Mutating a nanobody against a halobacterial blue copper protein

The target is a blue (type 1) copper domain-containing protein from Halobacteria.

Target sequence: MVETRRSFLRAAGVTALAATAGCITDAAETPEFLTDGPSYDGWFENTSNFTGTLDYTGRGQVEVEVGVPGNGGHFGFGPAAIKVSPRTVVRWVWTGKGGSHDVVAVDGSFESDYHHQPGASFTHQFDEQGVHRYVCEAHAEKGMRGAVVVGH

Starting nanobody, numbered sequentially along the chain: QVQLVESGGGLVQAGDSLRLSCAASGLTFSNYYMGWFRQAPGREREFVASINPSGGAKYGTDSVKGRFAISRDNAKNTMYLQMNSLKPEDTAVYYCAAWVLGSGSGVIYYWGQGTQVTVSS

A model of the two together, with the target as the first chain:
């Protein structure tokens, strides 16, 4: 499962094998849950798809799906909570399920439009350390909430 | 005590227009995001449109965006939804909502009681 070379392409992007650091493929490392992640102070209390904070530190880009199963429908961010390094770009990608969703930071630092079609996307580069809470404004009461922890 | 009161619903024919109003009291209206949601029988409540404190609007789908216009009048503490070219699939109870996004657990939502819109073919 672990890639020993730089990832690029299976055939061109890919699973075969002469990668990296690289001999082979393009399987990403599986992130691990933080063992001592933030309490979030009840932020995820009614978020049924929250399972902990996944550690994505050391990656340049991380994807989060918008409209994953949870909260009585497709009203989740998947993963709900991630940790990233400073300067990481997070790309939210809509599944097209659950109706229209947006991605809006509670502190106002980033805000997407609403999208409802699969493959729509929104990006934000995170620089400031700390816990950045965000919601889908339409579904926050159902539990459609997320967090990005920025730190080492 | 916060109250949001919707008005302007009714029974109309396909192709007609309606204007919904939401009168707000008990809050500092100019600080709030405002929005419209709708719920048809047997369906989940869905987002229709929102408007931020400065007047910036967002819409749920391109079909709504081309036909509906959200606006606000902060001097009258009232938000509006102009609904043009109505279709039977727009039939629903329309709810006004108001919210602010605070730090931590400070996301607060208020809801109106709803107004019925029925569009006959």
């Amino acid at each position: 499962m672990v890639e020993t070379r730089r990832s690029f392409l299976r055939a061109a992007g890919v699973t075969a094998l002469a990668a990296t650091a690289g001999c082979i493929t393009d399987a990403a490392e599986t992130p691990e849950f933080l063992t001592d992640g933030p309490s979030y102070d009840g932020w995820f209390e009614n978020t049924s798809n929250f399972t902990g904070t996944l550690d994505y530190t050391g990656r340049g880009q991380v994807e989060v799906e918008v409209g994953v199963p949870g909260n009585g429908g497709h009203f989740g961010f998947g993963p709900a909570a991630i940790k990233v390094s400073p300067r990481t770009v997070v790309r939210w990608v809509w599944t097209g399920k659950g109706g229209s969703h947006d991605v809006v930071a509670v502190d106002g630092s980033f805000e997407s439009d609403y999208h409802h079609q699969p493959g729509a996307s929104f990006t934000h580069q995170f620089d400031e350390q700390g816990v950045h809470r965000y919601v889908c404004e339409a579904h926050a009461e159902k539990g459609m909430r997320g967090a990005v922890v920025v730190g080492h | 005590q916060v109250q949001l009161v919707e008005s302007g619903g009714g029974l109309v024919q396909a192709g007609d227009s309606l204007r919904l109003s939401c009168a707000a009291s008990g809050l500092t209206f100019s600080n709030y995001y405002m929005g419209w949601f709708r719920q048809a029988p047997g369906r989940e409540r869905e987002f229709v449109a929102s408007i931020n404190p400065s007047g910036g609007a967002k819409y749920g789908t391109d079909s709504v965006k081309g036909r509906f216009a959200i606006s606000r009048d902060n001097a009258k503490n009232t938000m509006y939804l102009q609904m043009n070219s109505l279709k039977p699939e727009d039939t629903a109870v329309y709810y006004c909502a108001a919210w602010v996004l605070g730090s931590g657990s400070g996301v607060i939502y208020y809801w109106g009681q709803g107004t019925q819109v029925t569009v006959s073919s």

All structures and effects described here are computed rather than measured, and each outcome comes from comparing predicted interfaces.

The first trial, G102T + G104R in CDR3, increases predicted affinity over the starting design. The binder's Gly102 only grazes target Val106, while threonine also brushes target Trp43. Binder position 104 stays in marginal contact with that tryptophan. The clearest gain is nearby, where the backbone of binder Ser105 forms a hydrogen bond with target Arg145. Replacing flexible glycines may settle the loop, although this trial cannot divide the credit between the mutations. The double mutant becomes the incumbent, the best design so far.

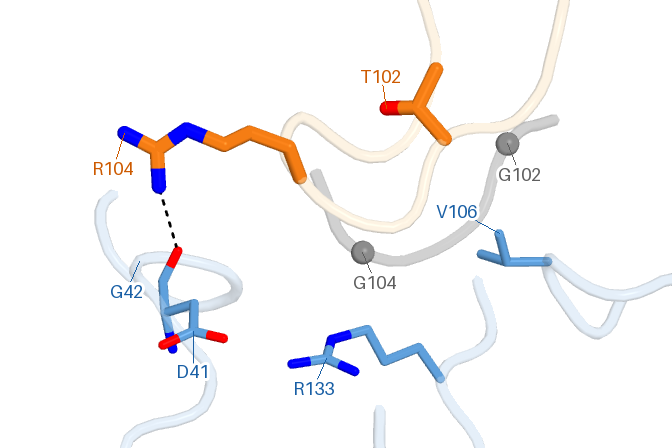
G102T + G104R near target Asp41, Gly42, Val106 and Arg133, with old side chains in gray, new ones in orange and target residues in blue. These views use one predicted model apiece and draw its polar contacts as dashes; the text follows the consensus of the predictions, so the two can differ.

With T102F, the modelled interface deteriorates. Despite its size, phenylalanine makes the same faint contacts with target Trp43 and Val106 as threonine, and the hydrogen bond from binder Ser105 to target Arg145 disappears. The ring seems to disturb the loop without finding a surface to cover. Thr102 stays in the binder.

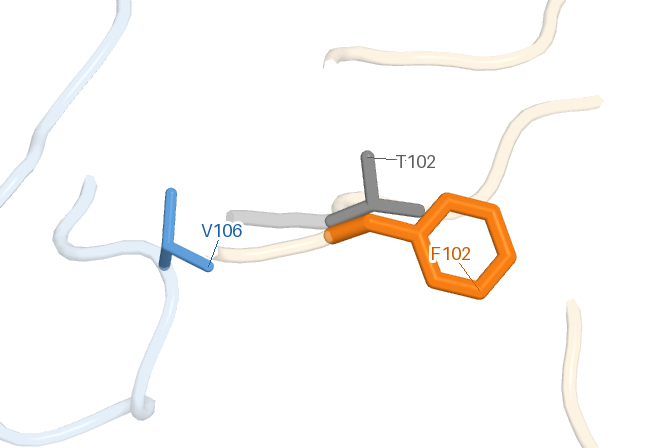
T102F beside target Val106.

L101K, also in CDR3, sharply decreases predicted affinity. The binder's Leu101 rests against target Val106, whereas lysine only skims target Val104, Ala105 and Glu137 and forms no salt bridge. The likely cost is the exchange of a hydrophobic contact for a charge with no close partner. The incumbent is unchanged.

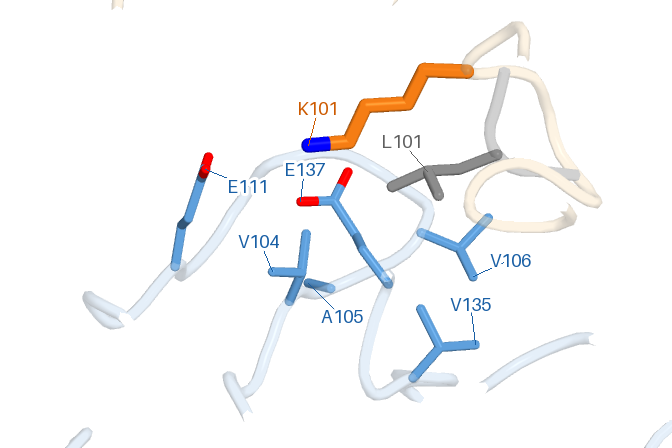
L101K among target Val104, Ala105, Val106, Glu111, Val135 and Glu137.

The reversion T102G is predicted to be deleterious. Glycine keeps a light touch on target Val106 but loses the one on Trp43. Since the binder's Arg104 is still present, this comparison shows that Thr102 makes a contribution of its own, and it is retained. So small a contact hardly explains the effect, which may owe more to threonine restraining the backbone.

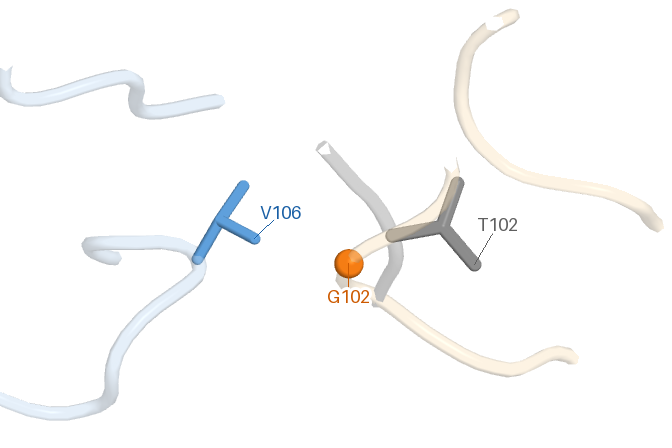
T102G next to target Val106.

Predicted affinity also decreases with T102V + S105W. Valine resembles threonine in shape but lacks the hydroxyl, and it brushes only target Trp43. At binder position 105, tryptophan leaves a glancing contact with target Arg145 in place of the backbone hydrogen bond. A side chain can affect such a bond by shifting the loop, but either mutation could be responsible here. Neither is kept.

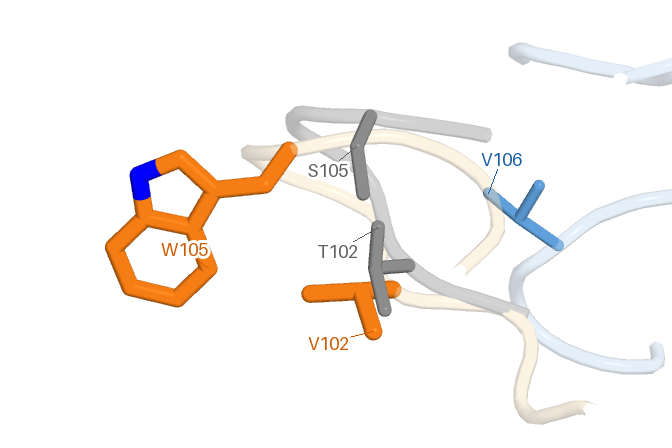
T102V + S105W, shown with target Val106.

The next trial, Y33G + K58D, is predicted to be strongly deleterious, and the nanobody can no longer be placed on the target with confidence. In the incumbent, Tyr33 of CDR1 lies against target Glu137. Lys58 of CDR2 forms salt bridges with target Asp102, Glu111 and Glu137, donates a hydrogen bond to the Ser112 backbone, and lies along Asp113 and Tyr114. Aspartate would put a negative charge into this acidic cluster, a plausible cause of the loss, though removing the tyrosine ring may add to it. Both mutations are discarded.

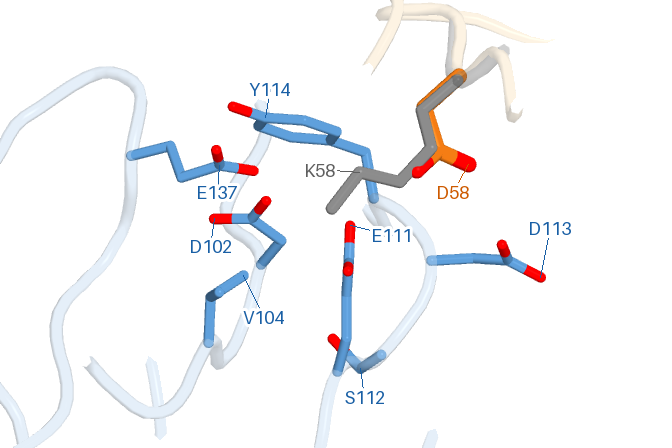
K58D overlaid on the incumbent's pose, among target Asp102, Glu111, Ser112, Tyr114 and Glu137.

On introducing V107W in CDR3, the modelled interface deteriorates markedly. The binder's Val107 sits against target Ala140, while tryptophan reaches to Val135 instead. Binder Tyr109 picks up the contact with Ala140, yet this does not compensate. The bulky indole probably fits only by rearranging its surroundings, so the incumbent keeps valine.

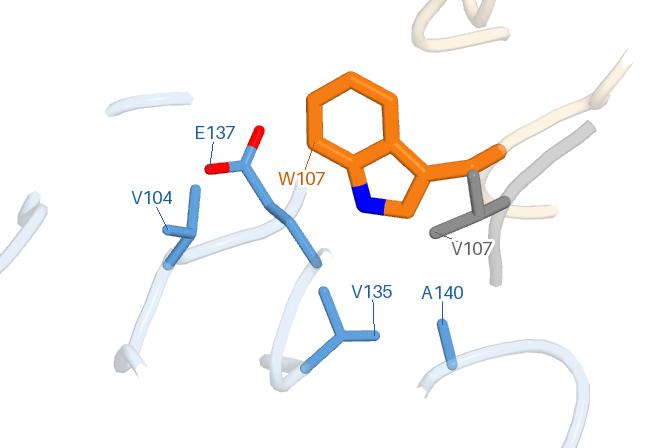
V107W with target Val104, Val135, Glu137 and Ala140.

K58L on its own causes a large decrease in predicted affinity and again leaves no reliable binding pose. Leucine offers a hydrocarbon chain but cannot reproduce the lysine's salt bridges or its hydrogen bond to target Ser112. Losing the binder's Lys58 is thus damaging even without a reversal of charge, which suggests that it anchors the complex. It remains in place.

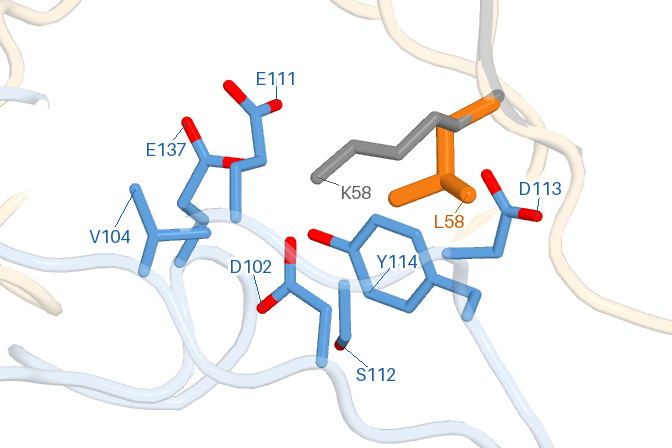
K58L superimposed on the incumbent's pose, near target Asp102, Glu111, Ser112, Tyr114 and Glu137.

Y33K greatly increases predicted affinity. Where the binder's tyrosine simply leaned on target Glu137, lysine preserves that packing and adds salt bridges to both Glu111 and Glu137. Binder Lys58 also settles against target Glu111, and binder Leu101 against target Val104. The acidic cluster apparently has enough negative charge to accommodate another cation beside Lys58. This variant becomes the incumbent.

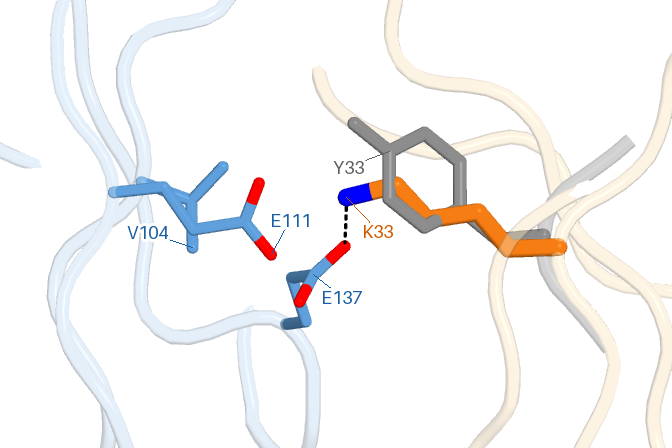
Y33K facing target Val104, Glu111 and Glu137.

The modelled interface improves further with Y59F + Y109R. Binder position 59, in CDR2, has only slight contact with target Tyr114 with or without its hydroxyl. In CDR3, Arg109 preserves the tyrosine's hydrogen bond to the backbone of target Glu137 and its packing against Glu141, and adds a salt bridge to Glu141. Binder Leu101 and Val107 also gain contact with target Glu137 and Glu141, respectively. The new charge pair is an attractive explanation, but the mutations are not tested separately. Both pass into the new incumbent.

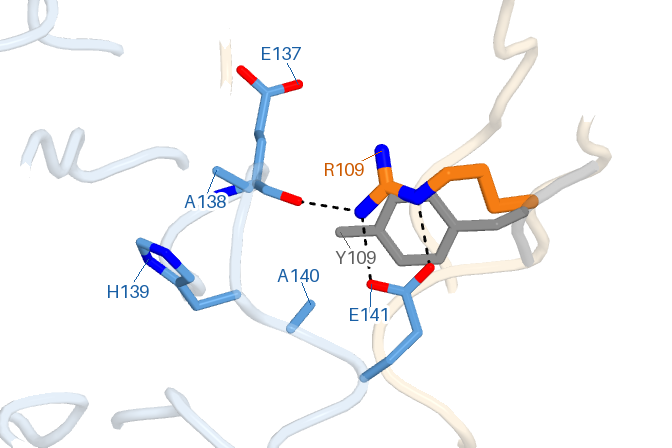
Y109R alongside target Glu137, Ala138, His139, Ala140 and Glu141.

For K58R + R109E, predicted affinity decreases steeply. Arginine at binder position 58 reproduces most of the lysine's interactions, including the salt bridges, though it loses contact with target Asp113. Binder Glu109 gives up the backbone hydrogen bond and puts a negative charge beside target Glu141. The binder's Arg45 now pairs with Glu141, but its Lys33 loses the bridge to target Glu111. Repulsion at position 109 is a likely contributor, and crowding by the larger Arg58 cannot be excluded. The incumbent stands.

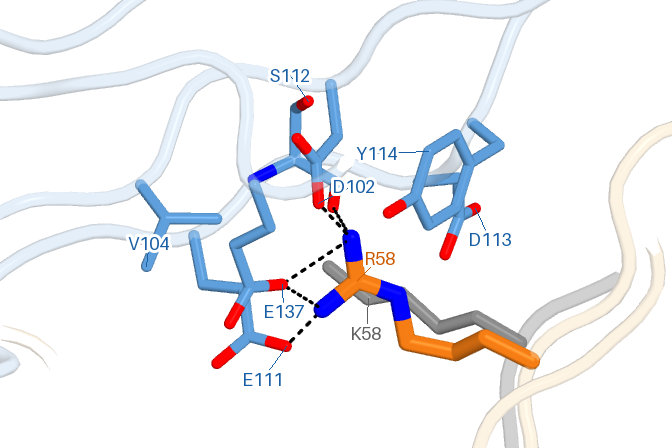
K58R among target Asp102, Glu111, Ser112, Asp113, Tyr114 and Glu137.

K33Y + K58T is predicted to be highly deleterious, with no dependable pose for the complex. The pair removes both binder lysines that face target Glu111 and Glu137. Tyrosine is uncharged, and threonine is both uncharged and short, so neither can supply the salt bridges. The result agrees with the earlier single mutations at these positions, and both lysines stay.

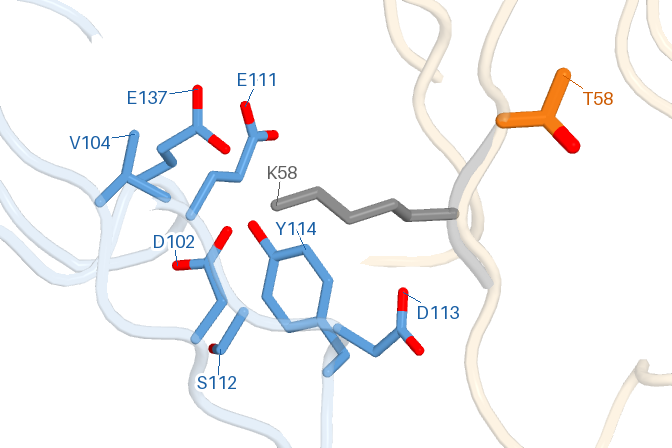
K58T placed on the incumbent's pose, with target Asp102, Glu111, Ser112, Tyr114 and Glu137.

With L101Y + S103N, the modelled interface deteriorates substantially. The incumbent's Leu101 now spans target Val104, Val106, Val135 and Glu137. Tyrosine gains a hydrogen bond to Glu137 but loses Val104, and binder Asn103 abandons the serine's light contacts with target Trp43, Val106 and Arg133. Farther away, binder Trp111 gains a hydrogen bond to target Glu141, while binder Thr61 leaves target His116 and binder Ser105 loses its bond to target Arg145. Such scattered changes suggest a shift in fit that outweighs the new bonds. The pair is dropped.

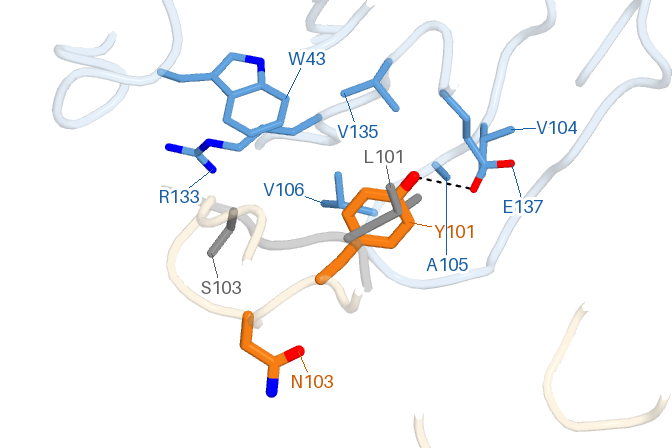
L101Y + S103N near target Trp43, Val104, Val106, Arg133, Val135 and Glu137.

L101E + S103R decreases predicted affinity. Binder Glu101 still lies on target Val104 and Val106, but loses Val135 and brings its carboxylate close to Glu137. Binder Arg103 likewise approaches a charge of its own sign, target Arg133. Either repulsion could account for the decline, and neither mutation is adopted.

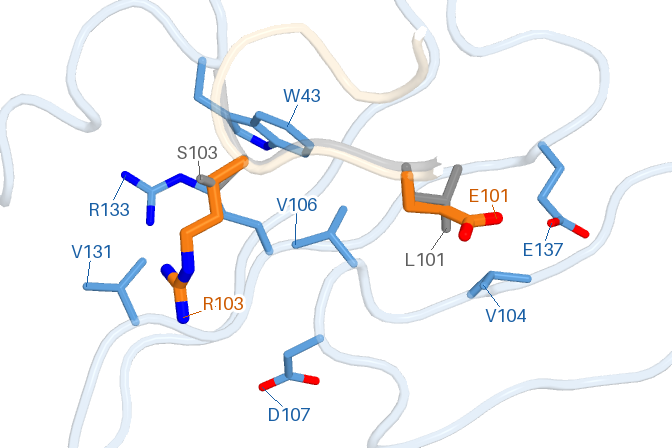
L101E + S103R with target Val104, Val106, Arg133 and Glu137.

S103L is predicted to be neutral. Leucine makes firmer contact with target Val106 and Arg133 than serine does, while giving up the faint touch on Trp43. The extra packing brings no evident benefit, perhaps because this site is peripheral. The incumbent retains Ser103.

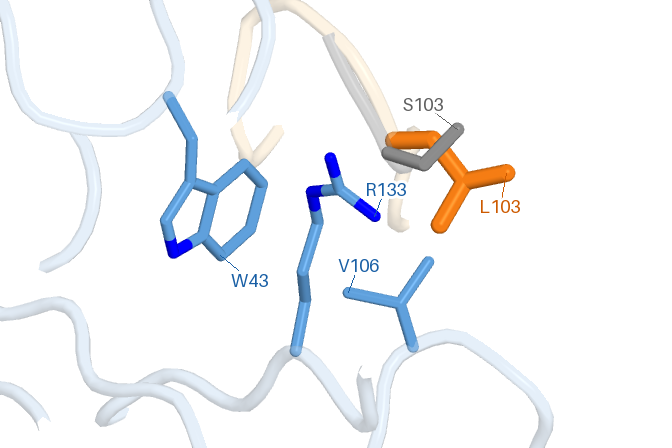
S103L beside target Trp43, Val106 and Arg133.

V107D leaves predicted affinity essentially unchanged. Aspartate maintains the valine's contact with target Ala140 but not with Glu141. Binder Arg109 loses its salt bridge to Glu141, while binder Trp111 gains a hydrogen bond to that residue and binder Trp99 packs against target Glu137. These changes may offset each other. Set beside V107W, the result suggests that size matters more than hydrophobicity here. Valine is kept.

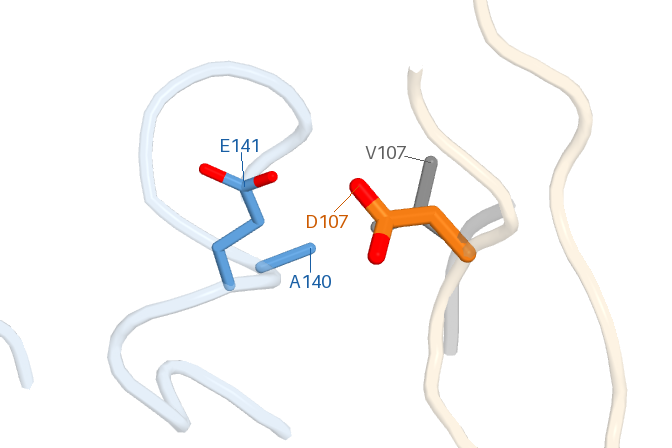
V107D next to target Ala140 and Glu141.

The best design overall therefore carries Y33K + Y59F + G102T + G104R + Y109R. Its interface is modelled with confidence, and its predicted affinity is far higher than that of the starting nanobody.

Final sequence: QVQLVESGGGLVQAGDSLRLSCAASGLTFSNYKMGWFRQAPGREREFVASINPSGGAKFGTDSVKGRFAISRDNAKNTMYLQMNSLKPEDTAVYYCAAWVLTSRSGVIRYWGQGTQVTVSS

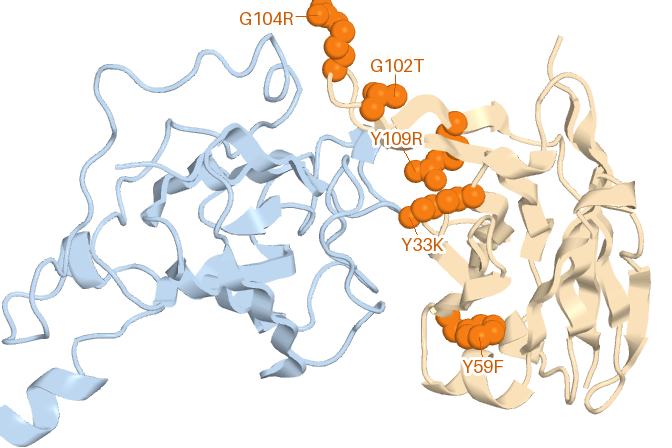
The final complex, with the target in pale blue, the binder in pale orange and side chains that differ from the start as orange spheres.

Above all, the predictions favor positive charge against the target's acidic cluster of Asp102, Glu111 and Glu137, supplied by lysines at binder positions 33 and 58. They also favor leucine at binder position 101 over target Val104, Val106 and Val135, and are consistent with arginine at binder position 109 suiting target Glu141. Supporting contacts come from binder Phe37 on target Ala138, Phe47 on Tyr114 and Thr61 on His116, along with a salt bridge from binder Glu44 to target Lys142 and a hydrogen bond from binder Trp99 to target Glu137.

Within CDR3, the preferred residues are threonine at 102, serine at 105 and a compact side chain at 107, while position 103 accepts serine or leucine. The changes to avoid are an uncharged or acidic residue at binder position 58, a charge at 101, a large aromatic ring at 102 or 107, and probably any side chain that brings a like charge close to target Arg133, Glu137 or Glu141.